# Reshaping a nanobody interface on ribosomal protein bL21

The surface this nanobody covers is built from beta strands and nearby loops, with aliphatic and aromatic side chains interspersed with a few polar ones. It belongs to bL21, a protein of the large ribosomal subunit, here from Bacteroidota.

Target sequence: MYVIVEIAGFQYKVYQDRFVYIPRLKQKEGENVTFNRVLLLERSGDVTIGTPFIKKIQVIGKVLSHIKSDKIIVFKKKRRKGYQIKQGHRQKLTKLKIISINME

Starting nanobody: EVQLVESGGGLVQPGGSLRLSCTASGMISSDFIGGWYRQAPGNQRELAATIWGPRNTKYADSVKGRFTISRDKNTVYLQMNSLKPEDTAVYYCHLLLIPEGGPGGSYWGQGTQVTVSS

Predicted starting complex, target first:
Amino acid sequence: MYVIVEIAGFQYKVYQDRFVYIPRLKQKEGENVTFNRVLLLERSGDVTIGTPFIKKIQVIGKVLSHIKSDKIIVFKKKRRKGYQIKQGHRQKLTKLKIISINME
Amino acid sequence: EVQLVESGGGLVQPGGSLRLSCTASGMISSDFIGGWYRQAPGNQRELAATIWGPRNTKYADSVKGRFTISRDKNTVYLQMNSLKPEDTAVYYCHLLLIPEGGPGGSYWGQGTQVTVSS
Repeated sequence: MYVIVEIAGFQYKVYQDRFVYIPRLKQKEGENVTFNRVLLLERSGDVTIGTPFIKKIQVIGKVLSHIKSDKIIVFKKKRRKGYQIKQGHRQKLTKLKIISINME
Repeated sequence: EVQLVESGGGLVQPGGSLRLSCTASGMISSDFIGGWYRQAPGNQRELAATIWGPRNTKYADSVKGRFTISRDKNTVYLQMNSLKPEDTAVYYCHLLLIPEGGPGGSYWGQGTQVTVSS
């Protein structure tokens, strides 16, 4: 069983007892967060597709940690001087554990 | 970058048929939810059909039995049969990319006009 849930404008395929990395949430570590923008439910081979959302389904996640991603290196090439300029950017992420997918 | 190319719209008589296609170009290695939406003048955009994987489909009541959504690789099709004047609208392709373990994206086509008129 999995669902596809919209979190912060992005879609995630989630399973109970697994985690995802999502954009940084304001909730503190250990807090639960409820998501109700569920696009799709798969259960035992049966698929329900929302139009666009399936009503009466909730995804409950627990904030495990707030982290920064690995650096994204952006190369800038300066032809006249022969240097490459490297810039690193790290995204602020939340590690979220999916503790339940509730129907009804 | 993902780009959607739509084709197959046009003018057709009542009772006629059209086949819309939407091909995603760019690097698509992810599963996606495919859909066709439509918007008639003065109305809100509404879902006509949606597909997940090769066989999981859903249709608006107004098009059930007449429209068939399908996909092949990076192309989503809408076969429209028994067309009625009420089906006249701009039809938009929509893809929601669903990568494993990461964020997806939402992509829209530019729209293609379907006009059903005698």

Residues are numbered sequentially along each chain, not by an antibody scheme. Each round makes one substitution in the binder, always on the best design so far. The structures and binding effects may be plausible, but all are computed rather than measured.

## The glycine-rich stretch of CDR3

Round 1. With Gly105Arg, the binder likely ranks above the starting design. The starting nanobody has no reliable placement on the target, whereas this variant settles into one. Yet Arg105, in CDR3, makes no lasting contact with the target, so contacts do not explain the gain. Replacing a flexible glycine may narrow the range of shapes the loop adopts. Arg105 is carried forward.

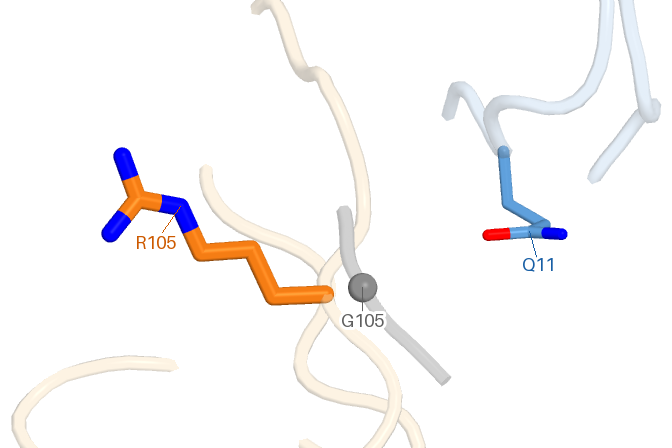
Gly105Arg beside target Gln11, with the old residue in gray, the new side chain in orange and the target in blue. Throughout, dashed lines are the polar contacts of just the one model drawn; some don't hold up in repeat predictions, and the text doesn't count them.

Round 2. After Gly104Tyr, the predicted affinity for the target is far lower. In the best design so far, Gly104 forms a hydrogen bond from its backbone to the backbone of target Gln11, a strand residue. With tyrosine there, the binder has no dependable placement. Backbone pairing needs a close approach, which a bulky ring may obstruct.

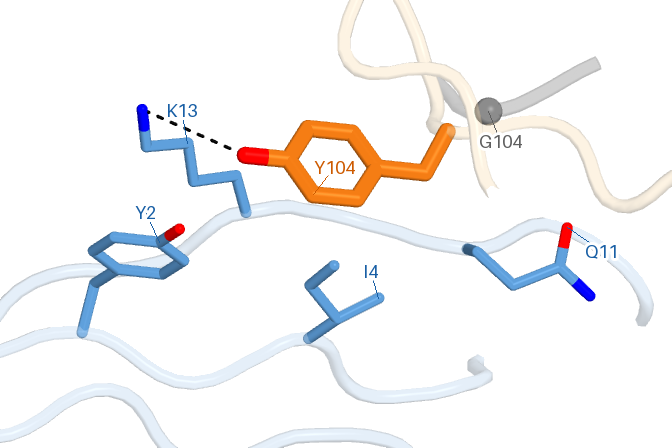
Gly104Tyr with target Tyr2, Ile4, Gln11 and Lys13.

Round 3. Gly104Met is predicted to make the nanobody bind far worse. Methionine is unbranched and more pliable than tyrosine, but it too leaves the complex poorly defined. Since both side chains fare badly, the bond to target Gln11 probably depends on glycine's small size or its unusual backbone angles. Gly104 stays.

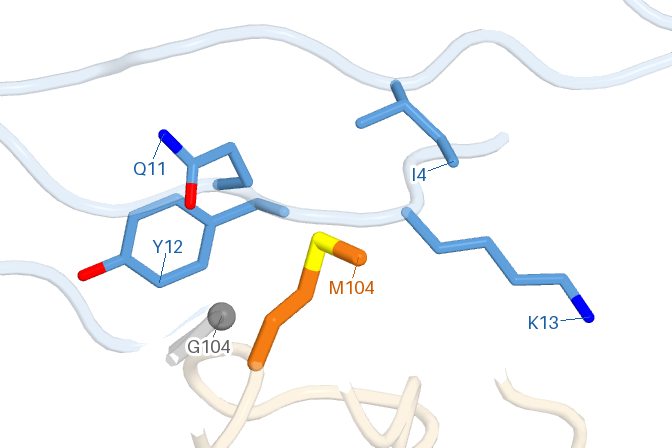
Gly104Met with target Ile4, Gln11, Tyr12 and Lys13.

Round 4. The Gly102Val variant is expected to bind far worse than the best design so far. Gly102 only grazes target Gln11 and Tyr12, yet with valine no convincing complex emerges. Valine branches right next to the backbone and restricts its angles, which may be incompatible with this bend of CDR3.

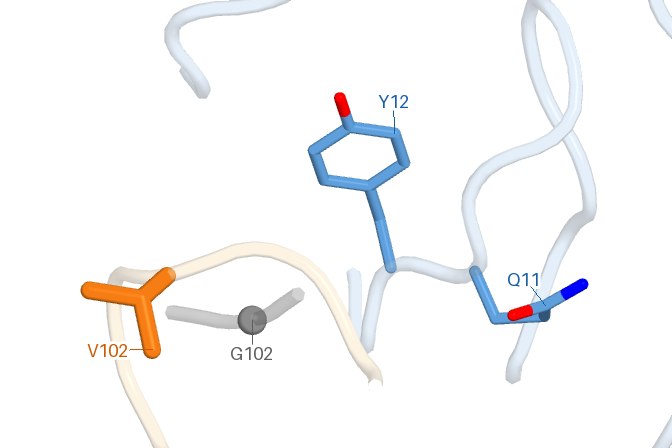
Gly102Val beside target Gln11 and Tyr12.

## Where CDR1 and CDR3 meet the target's strands

Round 5. The substitution is Ile33Val, and computed affinity worsens sharply. Ile33, in CDR1, lightly touches target Ile4 and Leu40, both hydrophobic strand residues. Valine keeps the same chemistry but is one carbon shorter, and the binder's placement becomes uncertain. A likely reading is that an already marginal contact cannot afford any loss of reach.

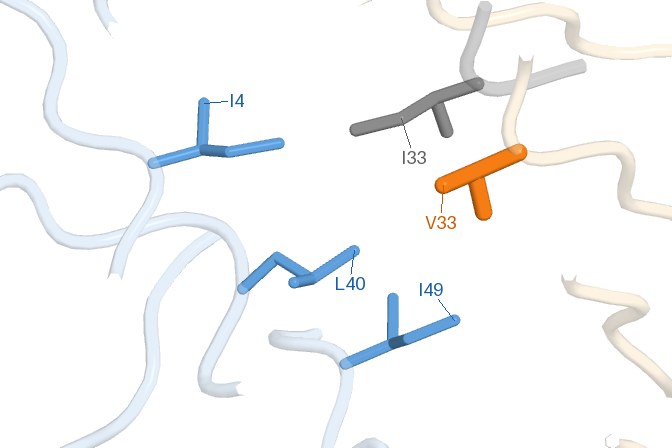
Ile33Val with target Ile4, Leu40 and Ile49.

Round 6. If Gly102Ile is tested, it should come out far behind the best design so far. The glycine's faint contact with target Gln11 and Tyr12 again gives way to an ill-defined complex. Isoleucine and valine are both beta-branched, so the two rounds cannot separate a problem with branching from a problem with any side chain at all. Gly102 stays.

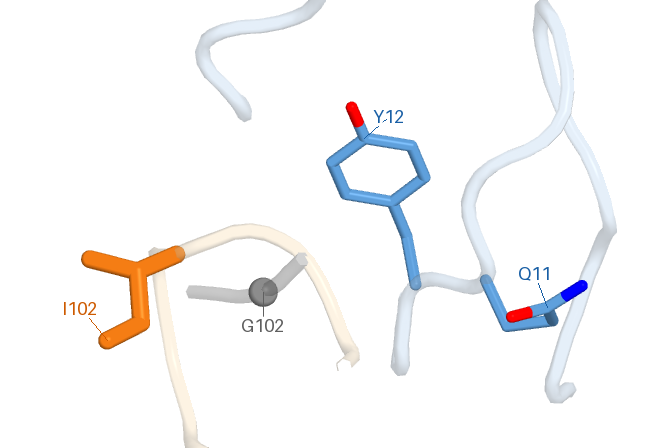
Gly102Ile beside target Gln11 and Tyr12.

Round 7. With Ile98Gln, the binder likely ranks far below the best design so far. Ile98, in CDR3, rests against target Ile4 and Lys13, whereas the glutamine variant finds no reliable fit. Lysine has a long hydrocarbon stem beneath its charge, so both partners can offer nonpolar surface. A polar amide probably suits that setting poorly.

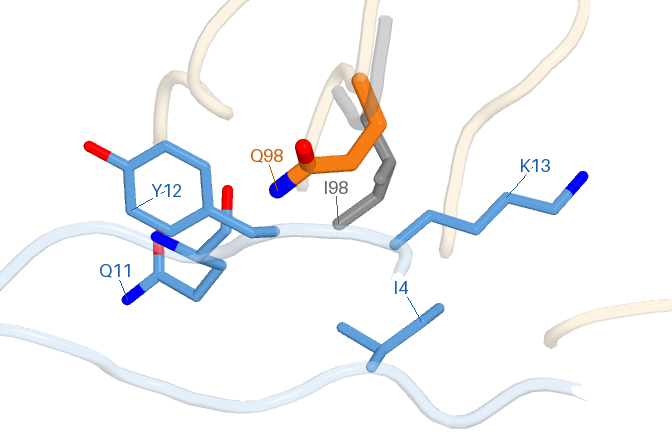
Ile98Gln, laid onto the earlier design's pose, with target Ile4, Gln11, Tyr12 and Lys13.

Round 8. After Ile33Phe, the modelled affinity for the target is higher. Where isoleucine only brushes target Ile4 and Leu40, phenylalanine packs against both. The binder's framework residue Leu47 loses its contact with target Thr51, but the design improves overall. Valine, isoleucine and phenylalanine together suggest that this position rewards a hydrophobic side chain long enough to reach the strands. Phe33 is carried forward.

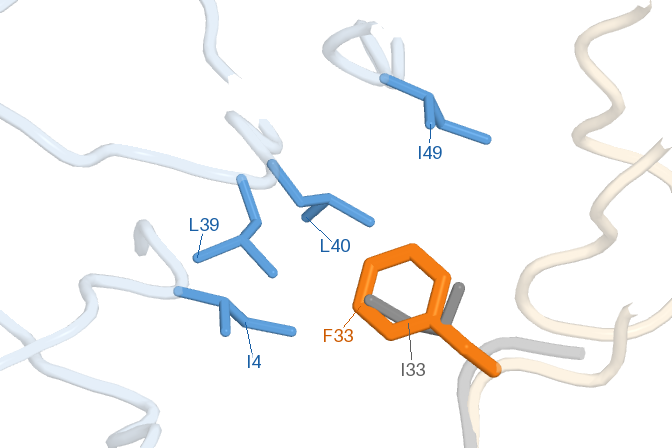
Ile33Phe with target Ile4, Leu39, Leu40 and Ile49.

## CDR2 and the aliphatic patch

Round 9. Asn56Trp is predicted to make little difference to binding. Asparagine and tryptophan at this CDR2 position both lie against target Val47, and in the variant the binder's Phe33 also reaches target Ile49. Neither the large ring nor the added contact brings a clear benefit, perhaps because position 56 sits at the rim of the patch. Asn56 is retained.

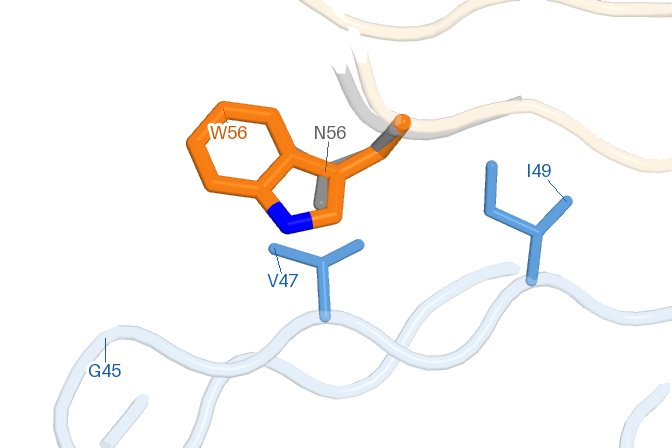
Asn56Trp with target Gly45, Val47 and Ile49.

Round 10. The Trp52Tyr variant is expected to bind the target worse. Trp52, in CDR2, packs against target Ile4 and Leu40 and forms a hydrogen bond with target Tyr2. Tyrosine keeps the packing but loses the bond, and binder Ile98 slips away from target Lys13. Those losses could matter, or the smaller ring may simply cover the hydrophobic surface less fully. Trp52 stays.

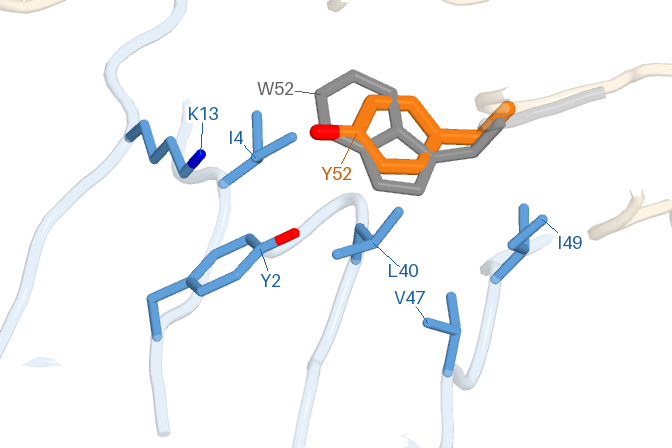
Trp52Tyr with target Tyr2, Ile4, Lys13, Leu40, Val47 and Ile49.

## CDR3 along target Gln11 and Tyr12

Round 11. The substitution is Leu96His, and predicted affinity worsens greatly. Leu96 sits against target Gln11, while the histidine variant cannot be placed with confidence. Although glutamine has a polar tip, its carbon stem can support leucine packing. A rigid, polar imidazole may fit that space badly or disturb the shape of CDR3.

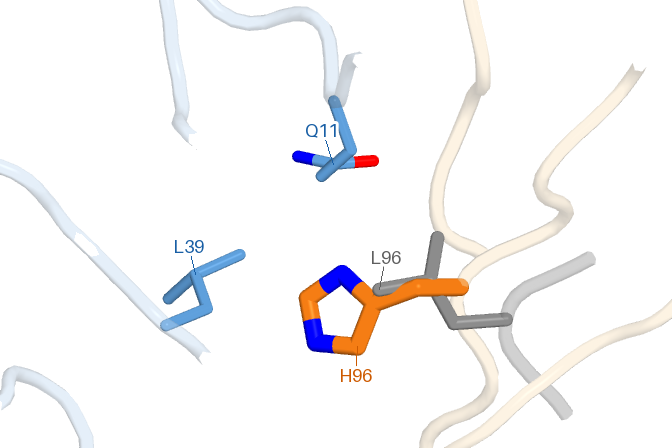
Leu96His with target Gln11 and Leu39.

Round 12. If Gly101Pro is tested, it should fall far behind the best design so far. Gly101 skims target Tyr12, and proline holds no steady contact. Binder Phe33 gains packing against target Leu39, so the contacts hardly account for so large a drop. Proline's ring locks the backbone and removes its amide hydrogen, which may strain the loop. The substitution is dropped.

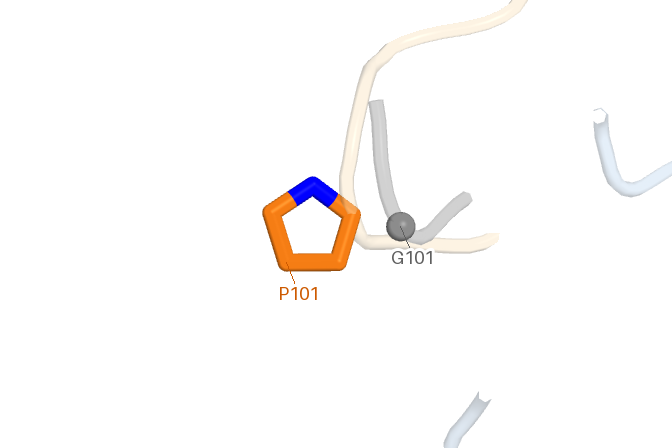
Gly101Pro, with no target residue close enough to be drawn.

## CDR2 and CDR3 beside the target's loops

Round 13. With Lys58Ser, the binder likely ranks above the best design so far. Lys58, in CDR2, leans on target Ile49 and Thr51. Serine keeps the Ile49 contact and forms a hydrogen bond with Thr51, and its short side chain may let the surfaces sit closer. Consistent with that, binder Phe33 gains target Leu39 and Ile49, and binder Leu47 regains target Thr51.

Meanwhile, binder Trp52 loses its bond to target Tyr2, and binder Ile98 leaves target Lys13. The same losses accompany Trp52Tyr, so neither contact seems essential, and ring size becomes the likelier explanation for that round. Ser58 is carried forward.

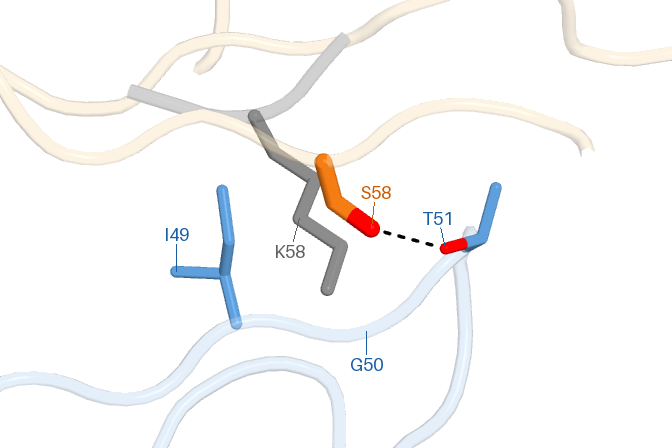
Lys58Ser with target Ile49, Gly50 and Thr51.

Round 14. After Tyr59Ser, the computed affinity for the target is about the same. Either residue at this CDR2 position makes only glancing contact with target Thr51. Removing a whole aromatic ring has little effect, which suggests that this side chain contributes little to the interface. Tyr59 is retained.

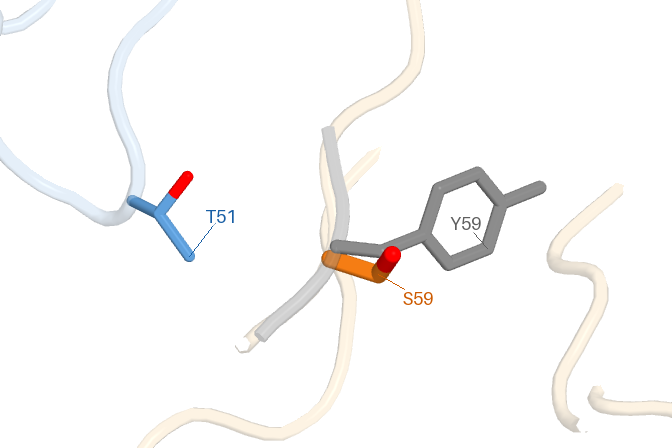
Tyr59Ser beside target Thr51.

Round 15. Gly101Ser is predicted to make the nanobody bind better. Serine gives up glycine's light touch on target Tyr12 and has no persistent contact of its own, but its CDR3 neighbour Glu100 gains a hydrogen bond to target Tyr15. The benefit therefore looks indirect. Serine may steady the loop in a useful shape while allowing backbone geometry that proline forbids. Ser101 is carried forward.

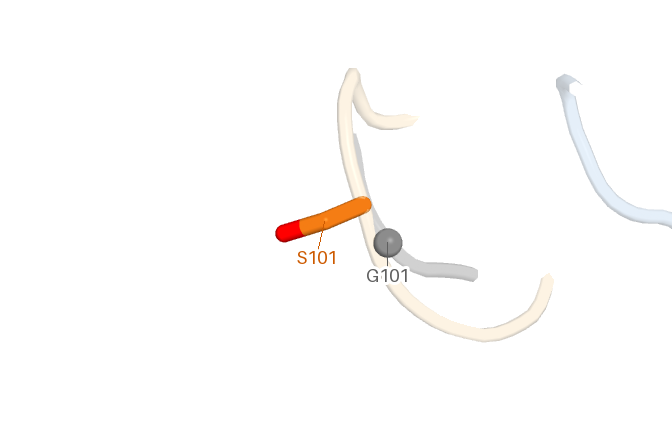
Gly101Ser, with no target residue near enough to appear.

Round 16. The Asn56Ser variant is expected to bind about as well as the best design so far. Asn56 now lies against target Val47 and Ile49, and serine keeps both contacts. With the tryptophan result, this suggests a position that is fairly indifferent to size. Asn56 stays.

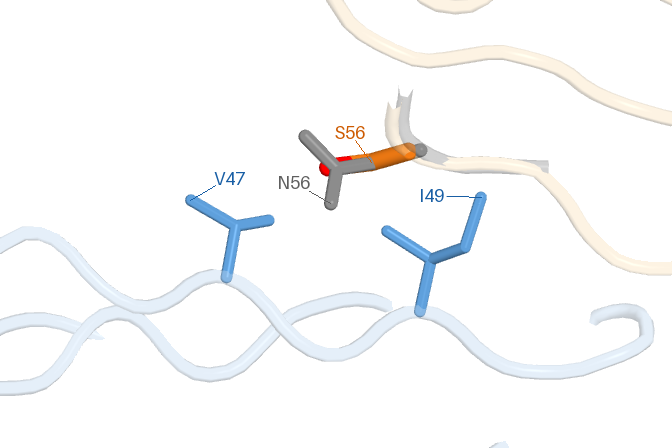
Asn56Ser with target Val47 and Ile49.

## The whole interface

The best design overall is the one from round 15, combining Ile33Phe, Lys58Ser, Gly101Ser and Gly105Arg. It ranks far above the starting nanobody in predicted binding, and its interface is modelled with confidence.

Final nanobody: EVQLVESGGGLVQPGGSLRLSCTASGMISSDFFGGWYRQAPGNQRELAATIWGPRNTSYADSVKGRFTISRDKNTVYLQMNSLKPEDTAVYYCHLLLIPESGPGRSYWGQGTQVTVSS

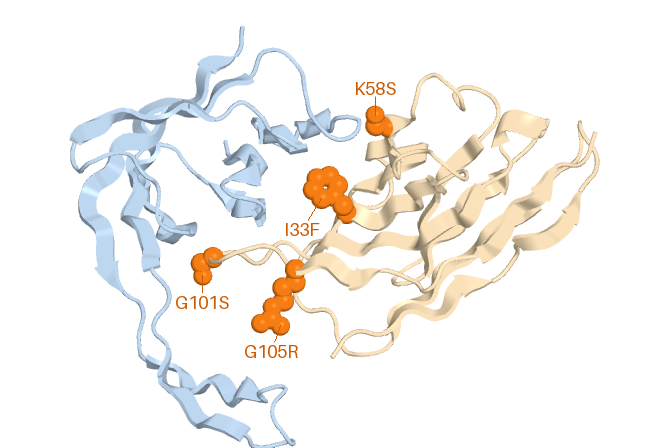
The final complex, with the target in pale blue, the binder in pale orange and the side chains that differ from the start as orange spheres.

The predictions favor a binder that covers the target's aliphatic patch with large hydrophobic side chains. Binder Phe33 spans target Ile4, Leu39, Leu40 and Ile49, binder Trp52 shares much of that surface, and binder Ile98 adds packing on target Ile4. Beside the patch, a small hydroxyl-bearing residue at position 58 bonds to target Thr51, while framework Leu47 rests against target Thr51 and Pro52.

In CDR3, they favor leucine at 96 against target Gln11 and glycine at 104 for the backbone bond to that same residue. Binder Pro103 lies against target Phe10 and Tyr12, and binder Glu100 forms a salt bridge with target Lys13 and a hydrogen bond with target Tyr15, although neither position is varied here. Ser101 and Arg105 appear to help through the shape of the loop.

The predictions argue against shrinking the binder's side chains at 33 or 52, putting polar residues at 96 or 98, and introducing proline at 101, beta-branched residues at 102 or bulk at 104. Positions 56 and 59 tolerate the substitutions tried, but gain nothing clear from them.